Mutating a minibinder against DNA polymerase III subunit chi

Target, the chi subunit from Pseudomonadota: MTDISFYQVMNATPASVDATLPALLNKALKSGKNVVVKCPSVERMERLDEALWTFKEDSFLPHGTQADKLAEKQPIYLTTEDENPNGAEILVVISGATSADFSSYERVMDMFEASDIQKQNARKRWKDLKSKGYPLAYFAHKDGKWSKEA

Starting binder, 81 residues: MSLKEIKELAKKGKGNPEILEALRKKIKEIAKGFSHAEFSQYMYSVLSAASLTEEEKQVIKDILKEDFPDVYEKVMKELNQ

Structure prediction before any mutation:
Amino acid sequence: MTDISFYQVMNATPASVDATLPALLNKALKSGKNVVVKCPSVERMERLDEALWTFKEDSFLPHGTQADKLAEKQPIYLTTEDENPNGAEILVVISGATSADFSSYERVMDMFEASDIQKQNARKRWKDLKSKGYPLAYFAHKDGKWSKEA
Amino acid sequence: MSLKEIKELAKKGKGNPEILEALRKKIKEIAKGFSHAEFSQYMYSVLSAASLTEEEKQVIKDILKEDFPDVYEKVMKELNQ
């Protein structure tokens, strides 16, 4: 059964996701895995796209969006739709995005900012997925590290 | 360097040798920060981006062909698939 992990980033704004997610994406790429990142809107996807060009001072995460040429050949594919054009093993959903098809992935990562609304909505997603029998884990970002909380 | 910064230099560099040289220097700086494989993938992603016009991409392709011919050949082969 697909493993689903929730990741609460430290701060309450979407920028906290954009500052935190690239390290997890880089780790996935180092393990040889492809990733789809599902965003809740085109505007949110465009902000993440910009952040991935400058992951660190002199770093870049190879990625594409559905608007880019040959984006299916990128190891990281950003989308607002339920699709897997780059053959990704890992699905990341950010900032409250959902997916109709988690079961086709080896691993799902649900990453969200720590605003009251986002935490409340993440609790609802957690309950729904638990009722469907998914194995769930919860991580919180503390002092630059992920701590397992549940 | 953001993709927006590369786009602006490529746009303004057409017909402006000083700006074109600034873009060339920036691409060389980026290449020093990456392995050969990482730089090739970076340039593939730049030249695949929908946010750049074909004129802007052509400026970048010309620099790549002159300064990084191995990378140019690899990237152009992948883009023309």
């Amino acid at each position: 059964m697909t493993d689903i992990s929730f990741y609460q980033v430290m701060n309450a704004t979407p920028a906290s996701v954009d500052a935190t997610l690239p390290a997890l994406l880089n780790k996935a790429l180092k393990s040889g895995k492809n990733v789809v990142v599902k965003c809740p809107s085109v505007e949110r996807m465009e902000r993440l796209d910009e952040a991935l060009w400058t992951f660190k001072e002199d770093s870049f995460l190879p990625h594409g969006t559905q608007a880019d040429k040959l984006a299916e050949k990128q190891p990281i594919y950003l989308t607002t739709e339920d699709e897997n054009p780059n053959g990704a093993e890992i699905l990341v959903v950010i900032s409250g995005a959902t997916s109709a098809d988690f079961s086709s992935y080896e691993r799902v990562m649900d990453m969200f900012e720590a605003s009251d609304i986002q935490k409340q909505n993440a609790r609802k997603r957690w309950k729904d997925l638990k009722s469907k029998g998914y194995p769930l884990a919860y991580f919180a970002h503390k002092d630059g590290k992920w701590s397992k909380e549940a | 360097m953001s993709l927006k910064e590369i786009k602006e230099l490529a746009k303004k560099g057409k017909g402006n040798p000083e700006i074109l040289e600034a873009l060339r220097k920036k691409i060389k700086e980026i290449a020093k920060g990456f392995s050969h494989a990482e730089f090739s993938q970076y340039m593939y992603s730049v030249l695949s981006a929908a946010s750049l016009t074909e004129e802007e991409k052509q400026v970048i392709k010309d620099i790549l062909k002159e300064d990084f011919p191995d990378v140019y050949e690899k990237v152009m082969k992948e883009l023309n698939q």

The target site is mostly loop, including Ser59, Phe60, Pro62, Ala67 to Leu70 and Gln74, with Trp53 on a neighbouring helix. The binder meets it chiefly through helix 3. Nothing here has been made or assayed; all structures and outcomes are computed. Each round mutates the incumbent, the best binder so far.

1. Does Q41M improve binding? Result: No; predicted binding is about the same. Binder Gln41, in helix 3, rests against target Pro62, and methionine does likewise, suggesting that this contact needs no amide. The starting binder remains the incumbent.

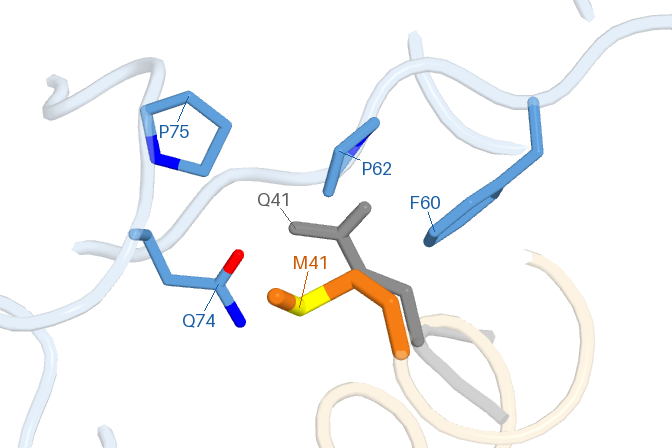
Q41M near target Phe60, Pro62, Gln74 and Pro75, with the old side chain gray, the new one orange and target residues blue. In every panel, a dashed line is a polar contact in that particular model; the text counts only contacts that most of the models share.

2. Does S45F+Q81Y compromise binding relative to the incumbent? Result: Yes, it is predicted to. Binder Ser45, in helix 3, sits against target Trp53 and Phe60 and hydrogen-bonds to Gln74, while the binder's terminal Gln81 only grazes target Lys73. The variant cannot be placed reliably. Phenylalanine may crowd the serine's niche, though either mutation could be responsible.

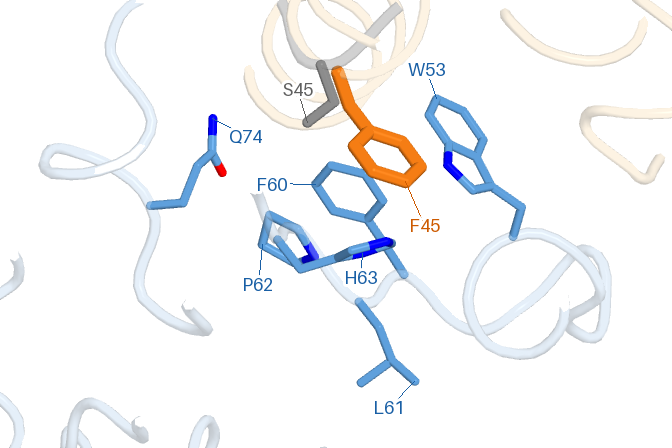
S45F among target Trp53, Phe60, Pro62 and Gln74.

3. Would E78Q likely loosen the binder's hold? Result: Yes, the modelled hold weakens. Binder Glu78, in helix 5, just brushes target Leu70 and Lys73, and with glutamine the binding mode becomes uncertain. Losing a negative charge near the lysine may matter, even with so little contact.

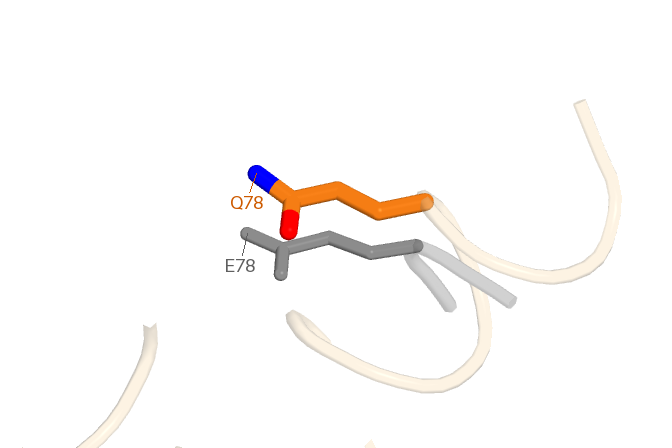
E78Q, with no target residue close enough to be drawn.

4. Can M1S be regarded as beneficial for engaging the target? Result: No, it is computed to be detrimental. The binder's first residue lies at the fringe of target Trp53 and Thr54, and the serine variant finds no dependable placement. Such faint contacts do not explain the decline.

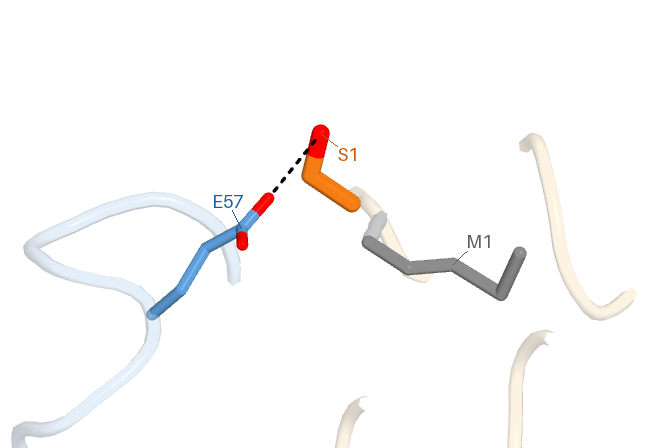
M1S near target Glu57.

5. Is binding lost with Q41I+L79S? Result: Yes, predicted binding declines. Binder Gln41 lies against target Pro62, and Leu79, in binder helix 5, skims target Lys69 and Leu70. The new complex is poorly defined. Branched isoleucine may fit badly, or serine may remove hydrophobic support from helix 5; the two are not separated.

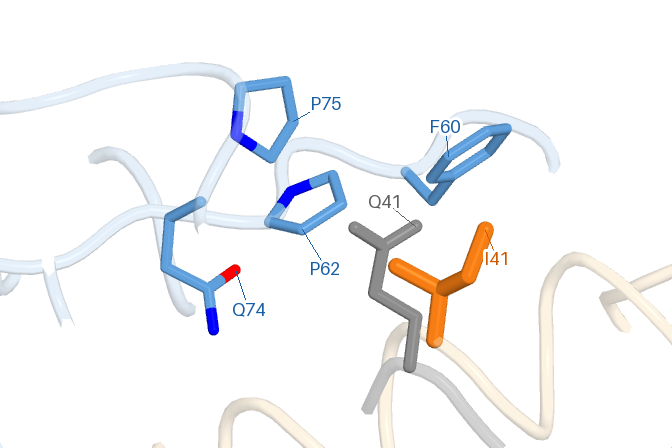
Q41I beside target Phe60, Pro62, Gln74 and Pro75.

6. Statement: S48Y would impair recognition of the target. True? Result: True, as modelled. Binder Ser48, in helix 3, nestles against target Lys69, and their backbones share a hydrogen bond. Tyrosine leaves the docking unresolved, plausibly because its ring is too large where the chains run so close.

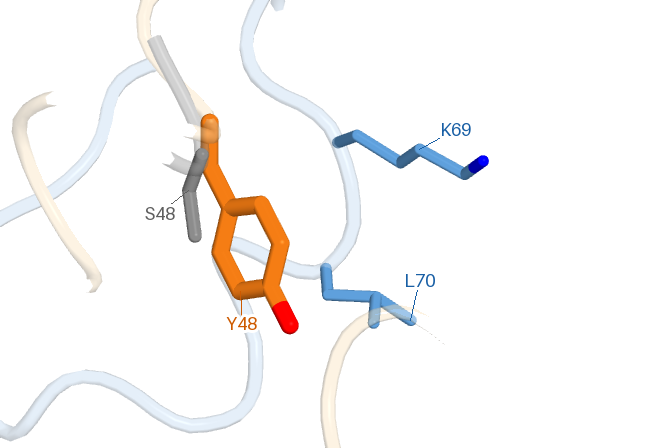
S48Y beside target Lys69 and Leu70.

7. Does A50K represent an improvement in binding? Result: No, a predicted regression. Ala50, in the binder loop after helix 3, touches target Ala67 and hydrogen-bonds through its backbone to Asp68. The lysine variant has no trustworthy fit. A long side chain may disturb this close approach, despite a charge complementary to the aspartate.

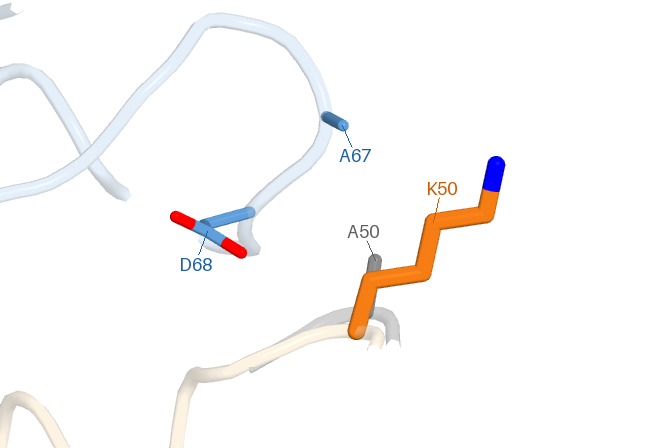
A50K beside target Ala67 and Asp68.

8. Does G33Y+E78I compromise binding? Result: Yes, in the prediction it does. Gly33, in binder helix 2, scarcely reaches target Asp58, and binder Glu78 is at the edge of target Leu70 and Lys73. No clear bound arrangement emerges. Added bulk at 33 or lost charge at 78 could account for this.

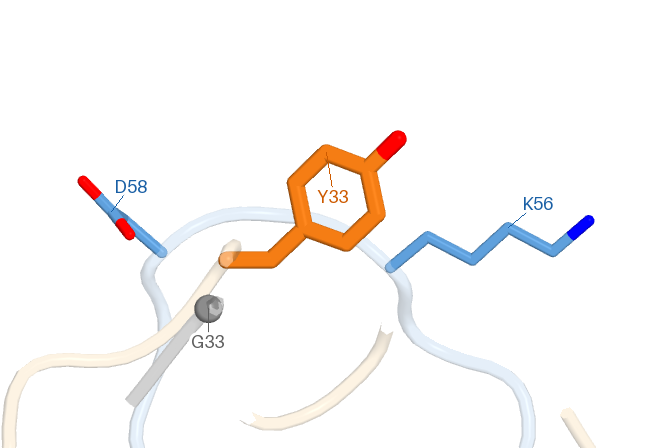
G33Y near target Lys56 and Asp58.

9. Would S48R likely compromise the hold on the target? Result: Yes, a weaker hold is expected. The serine's close fit and backbone bond to target Lys69 give way to an uncertain placement. Arginine, like tyrosine, is probably too big here, and it also brings positive charge next to a lysine.

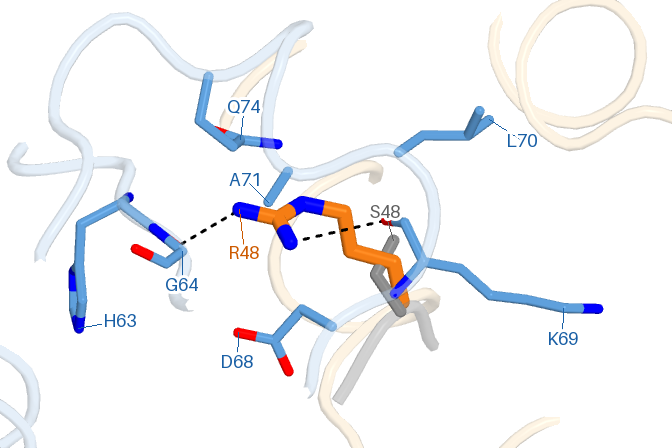
S48R among target His63, Asp68, Lys69, Leu70 and Gln74.

10. Is Y42H+A50E beneficial for engagement? Result: No, it is predicted to be detrimental. Binder Tyr42, in helix 3, lies against target Trp53 and Phe60, while binder Ala50 meets target Ala67 and Asp68. The variant's position is in doubt. Histidine offers less aromatic surface and glutamate may repel the aspartate, so either could contribute.

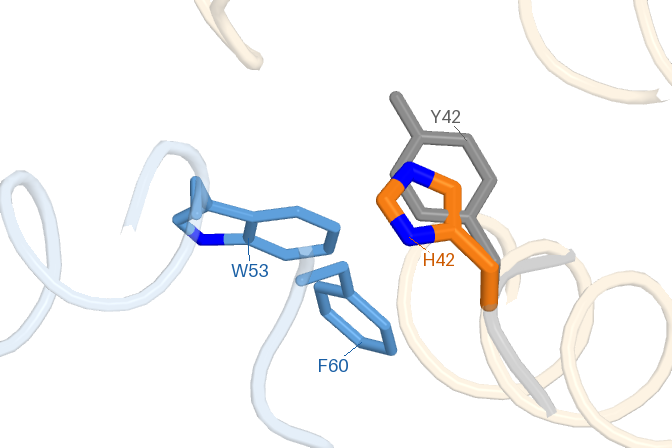
Y42H beside target Trp53 and Phe60, with the variant laid onto the earlier design's pose.

11. Is binding lost with Q81L? Result: No, it is roughly preserved in the model. The terminal glutamine's glancing contact with target Lys73 disappears, and leucine finds no lasting partner. That contact apparently contributes little, and the incumbent stays.

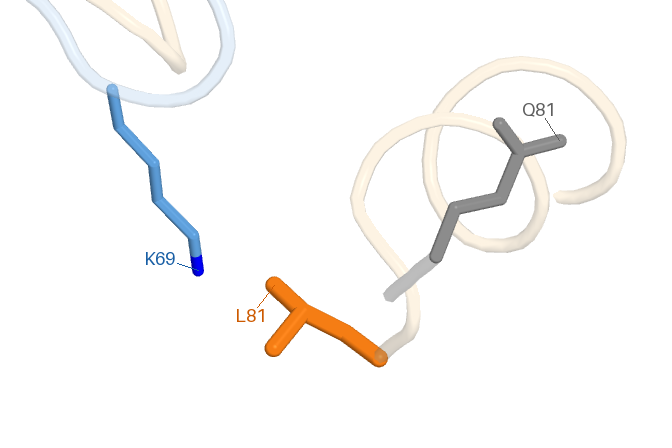
Q81L near target Lys69, with the old binder laid onto the new pose.

12. Statement: S45P would impair recognition. True? Result: True, recognition is predicted to suffer. Serine fits against target Trp53 and Phe60 and bonds to Gln74, whereas the proline variant cannot be docked with confidence. Proline lacks both the hydroxyl and the backbone NH, so it probably forfeits the bond and distorts binder helix 3.

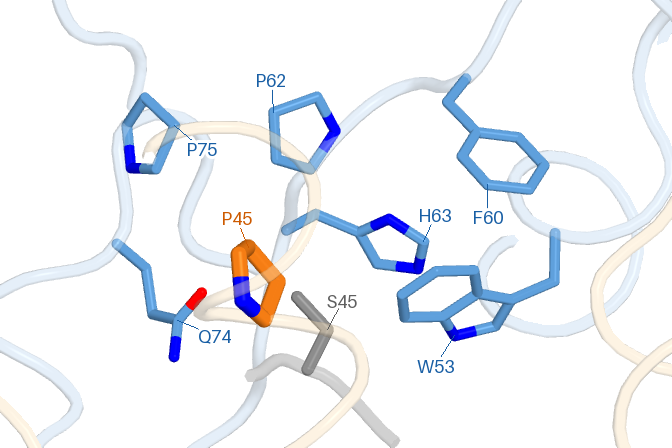
S45P among target Trp53, Phe60, Pro62 and Gln74.

13. Does Q41W+Y44F improve binding? Result: Yes, a predicted improvement, and it becomes the incumbent. Binder Trp41 keeps the contact with target Pro62 and extends to Gln74 and Pro75. Phe44, also in binder helix 3, gives up tyrosine's hydrogen bond to the backbone of target Leu70, but still lies against Leu70 and Gln74 and adds Lys73. Binder Glu78 also gains a salt bridge to target Lys73. Aromatic rings pack well against prolines, which may help, but neither mutation can be credited alone.

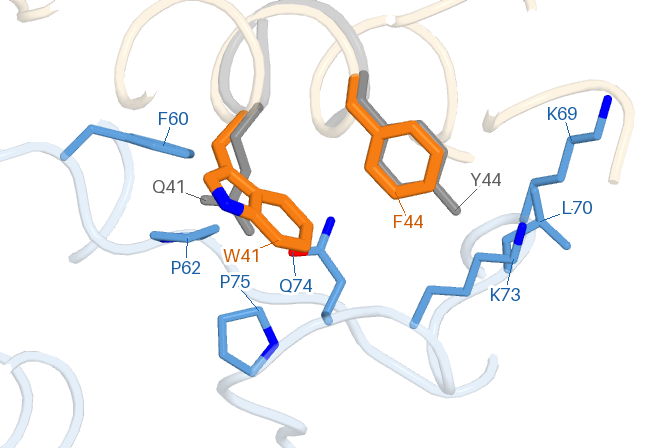
Q41W+Y44F against target Pro62, Leu70, Lys73, Gln74 and Pro75.

14. Does L3E compromise binding relative to this incumbent? Result: Yes, the predicted loss is large. Leu3, in binder helix 1, leans on target Trp53, and with glutamate no credible complex forms in the model. A carboxylate is probably a poor substitute for hydrophobic cover on the indole ring.

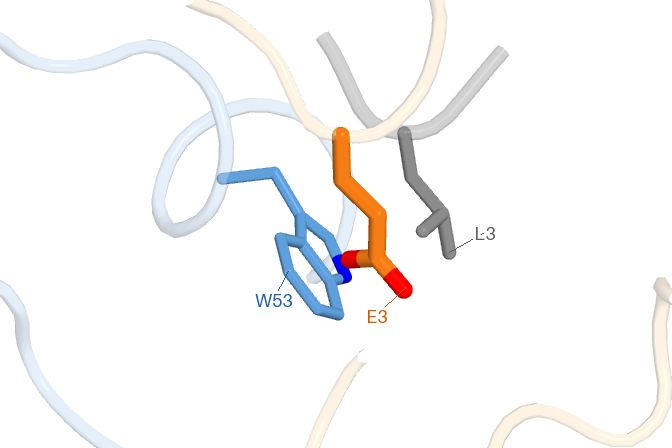
L3E beside target Trp53, with the variant laid onto the earlier design's pose.

15. Would E38S likely weaken the hold? Result: Unlikely; the computed hold tightens greatly, and the mutation is kept. Glu38, in binder helix 3, has no persistent target contact, and serine only brushes target Phe60, while binder Phe34 gains contact with target Asp58. The serine's own contact hardly explains the gain. Removing bulk and negative charge may let the target's acidic loop, with Glu57 and Asp58, settle closer.

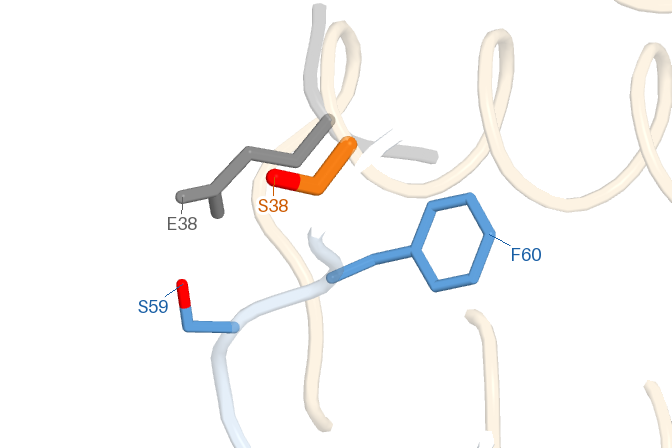
E38S near target Ser59 and Phe60.

16. Can Q81K be regarded as beneficial? Result: No, it is modelled as detrimental. At the binder's end, lysine grazes target Lys73 just as glutamine does, so the contacts offer no explanation. Repulsion between like charges is possible, and would fit the earlier tolerance of uncharged leucine.

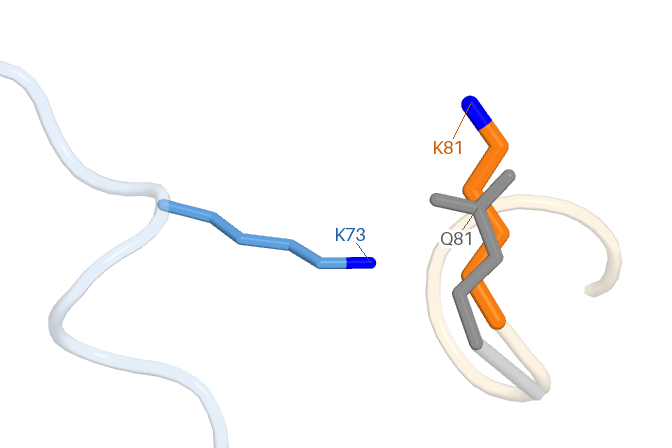
Q81K near target Lys73.

17. Is binding lost with E78L? Result: Yes, computed binding declines. In the incumbent, binder Glu78 holds target Lys73 through a salt bridge and a backbone hydrogen bond. Leucine loses both and merely skirts target Leu70 and Lys73. Together with E78Q, this suggests that the negative charge matters.

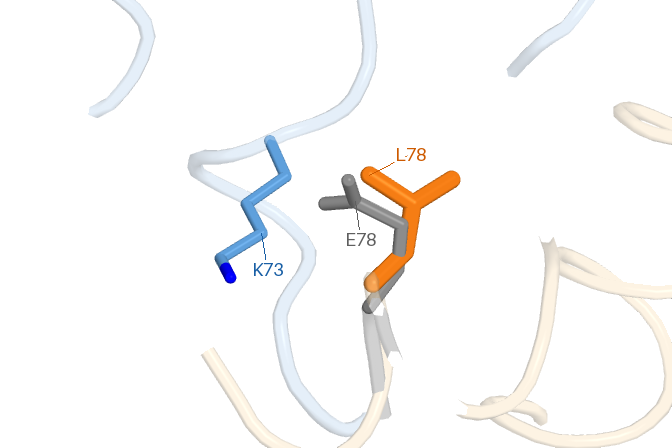
E78L beside target Lys73.

18. Statement: S48T would impair recognition. True? Result: Not true; predicted recognition improves, and the variant takes over as incumbent. Threonine keeps the packing and backbone hydrogen bond with target Lys69 and adds contact with Leu70. Its extra methyl group seems to fill a small space that suits neither tyrosine nor arginine.

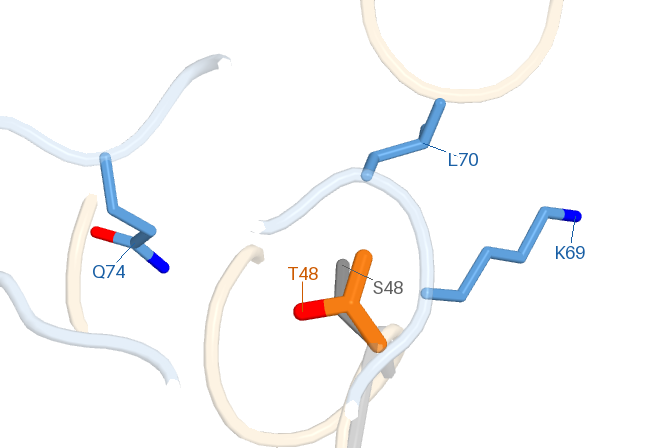
S48T beside target Lys69, Leu70 and Gln74.

19. Does Y42I+E78K represent an improvement? Result: No, a regression is predicted. Binder Ile42 keeps contact with target Phe60 but trades Trp53 for Phe55. Binder Lys78 retains the backbone hydrogen bond to target Lys73 and loses the salt bridge. A new bridge between binder Lys4 and target Glu50 evidently does not compensate. Either mutation could be at fault, and neither is kept.

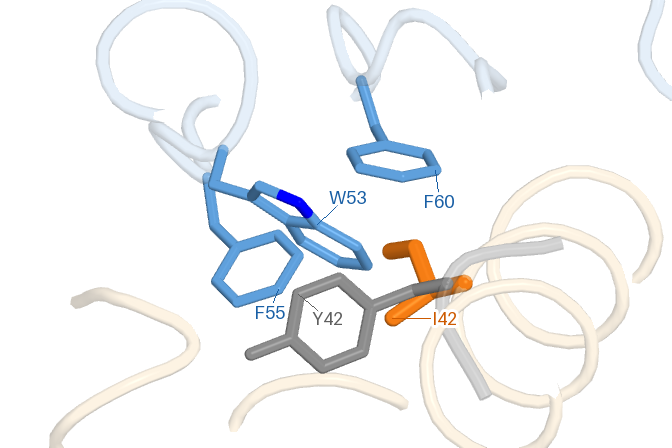
Y42I among target Trp53, Phe55 and Phe60.

The best design carries E38S+Q41W+Y44F+S48T. It has a confidently modelled interface and is predicted to bind far better than the start.

Final binder: MSLKEIKELAKKGKGNPEILEALRKKIKEIAKGFSHASFSWYMFSVLTAASLTEEEKQVIKDILKEDFPDVYEKVMKELNQ

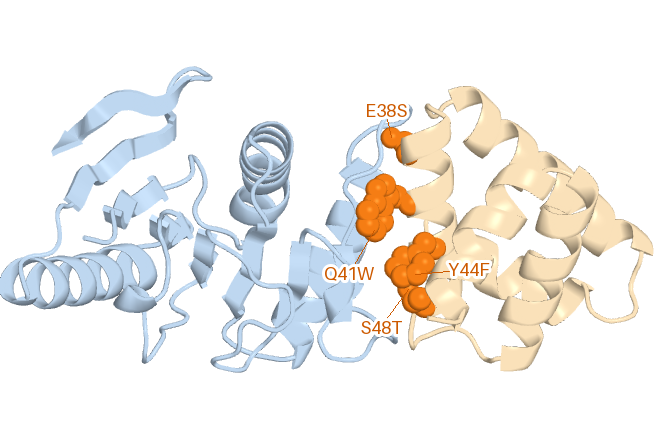
The whole final complex, with the target pale blue, the binder pale orange and the side chains that differ from the start as orange spheres.

What does this target want from a binder? The predictions favor hydrophobic cover for target Trp53 and Phe60, supplied by binder Leu3, Phe34, Tyr42 and Val46. They also favor the pairing of binder Trp41, over target Phe60, Pro62 and Pro75, with Phe44, against target Leu70, Lys73 and Gln74.

Where the chains come close, small side chains fare best: serine at binder position 45 to bond with target Gln74, threonine at 48 against target Lys69 and Leu70, and alanine at 50 by target Ala67 and Asp68. Glutamate is favored at 78, facing target Lys73, but serine is much preferred to it at 38.

The predictions argue against glutamate at binder position 3, proline at 45, large side chains at 48, lysine at 50 or 81, and losing the charge at 78. Even peripheral residues such as binder Met1 deserve care.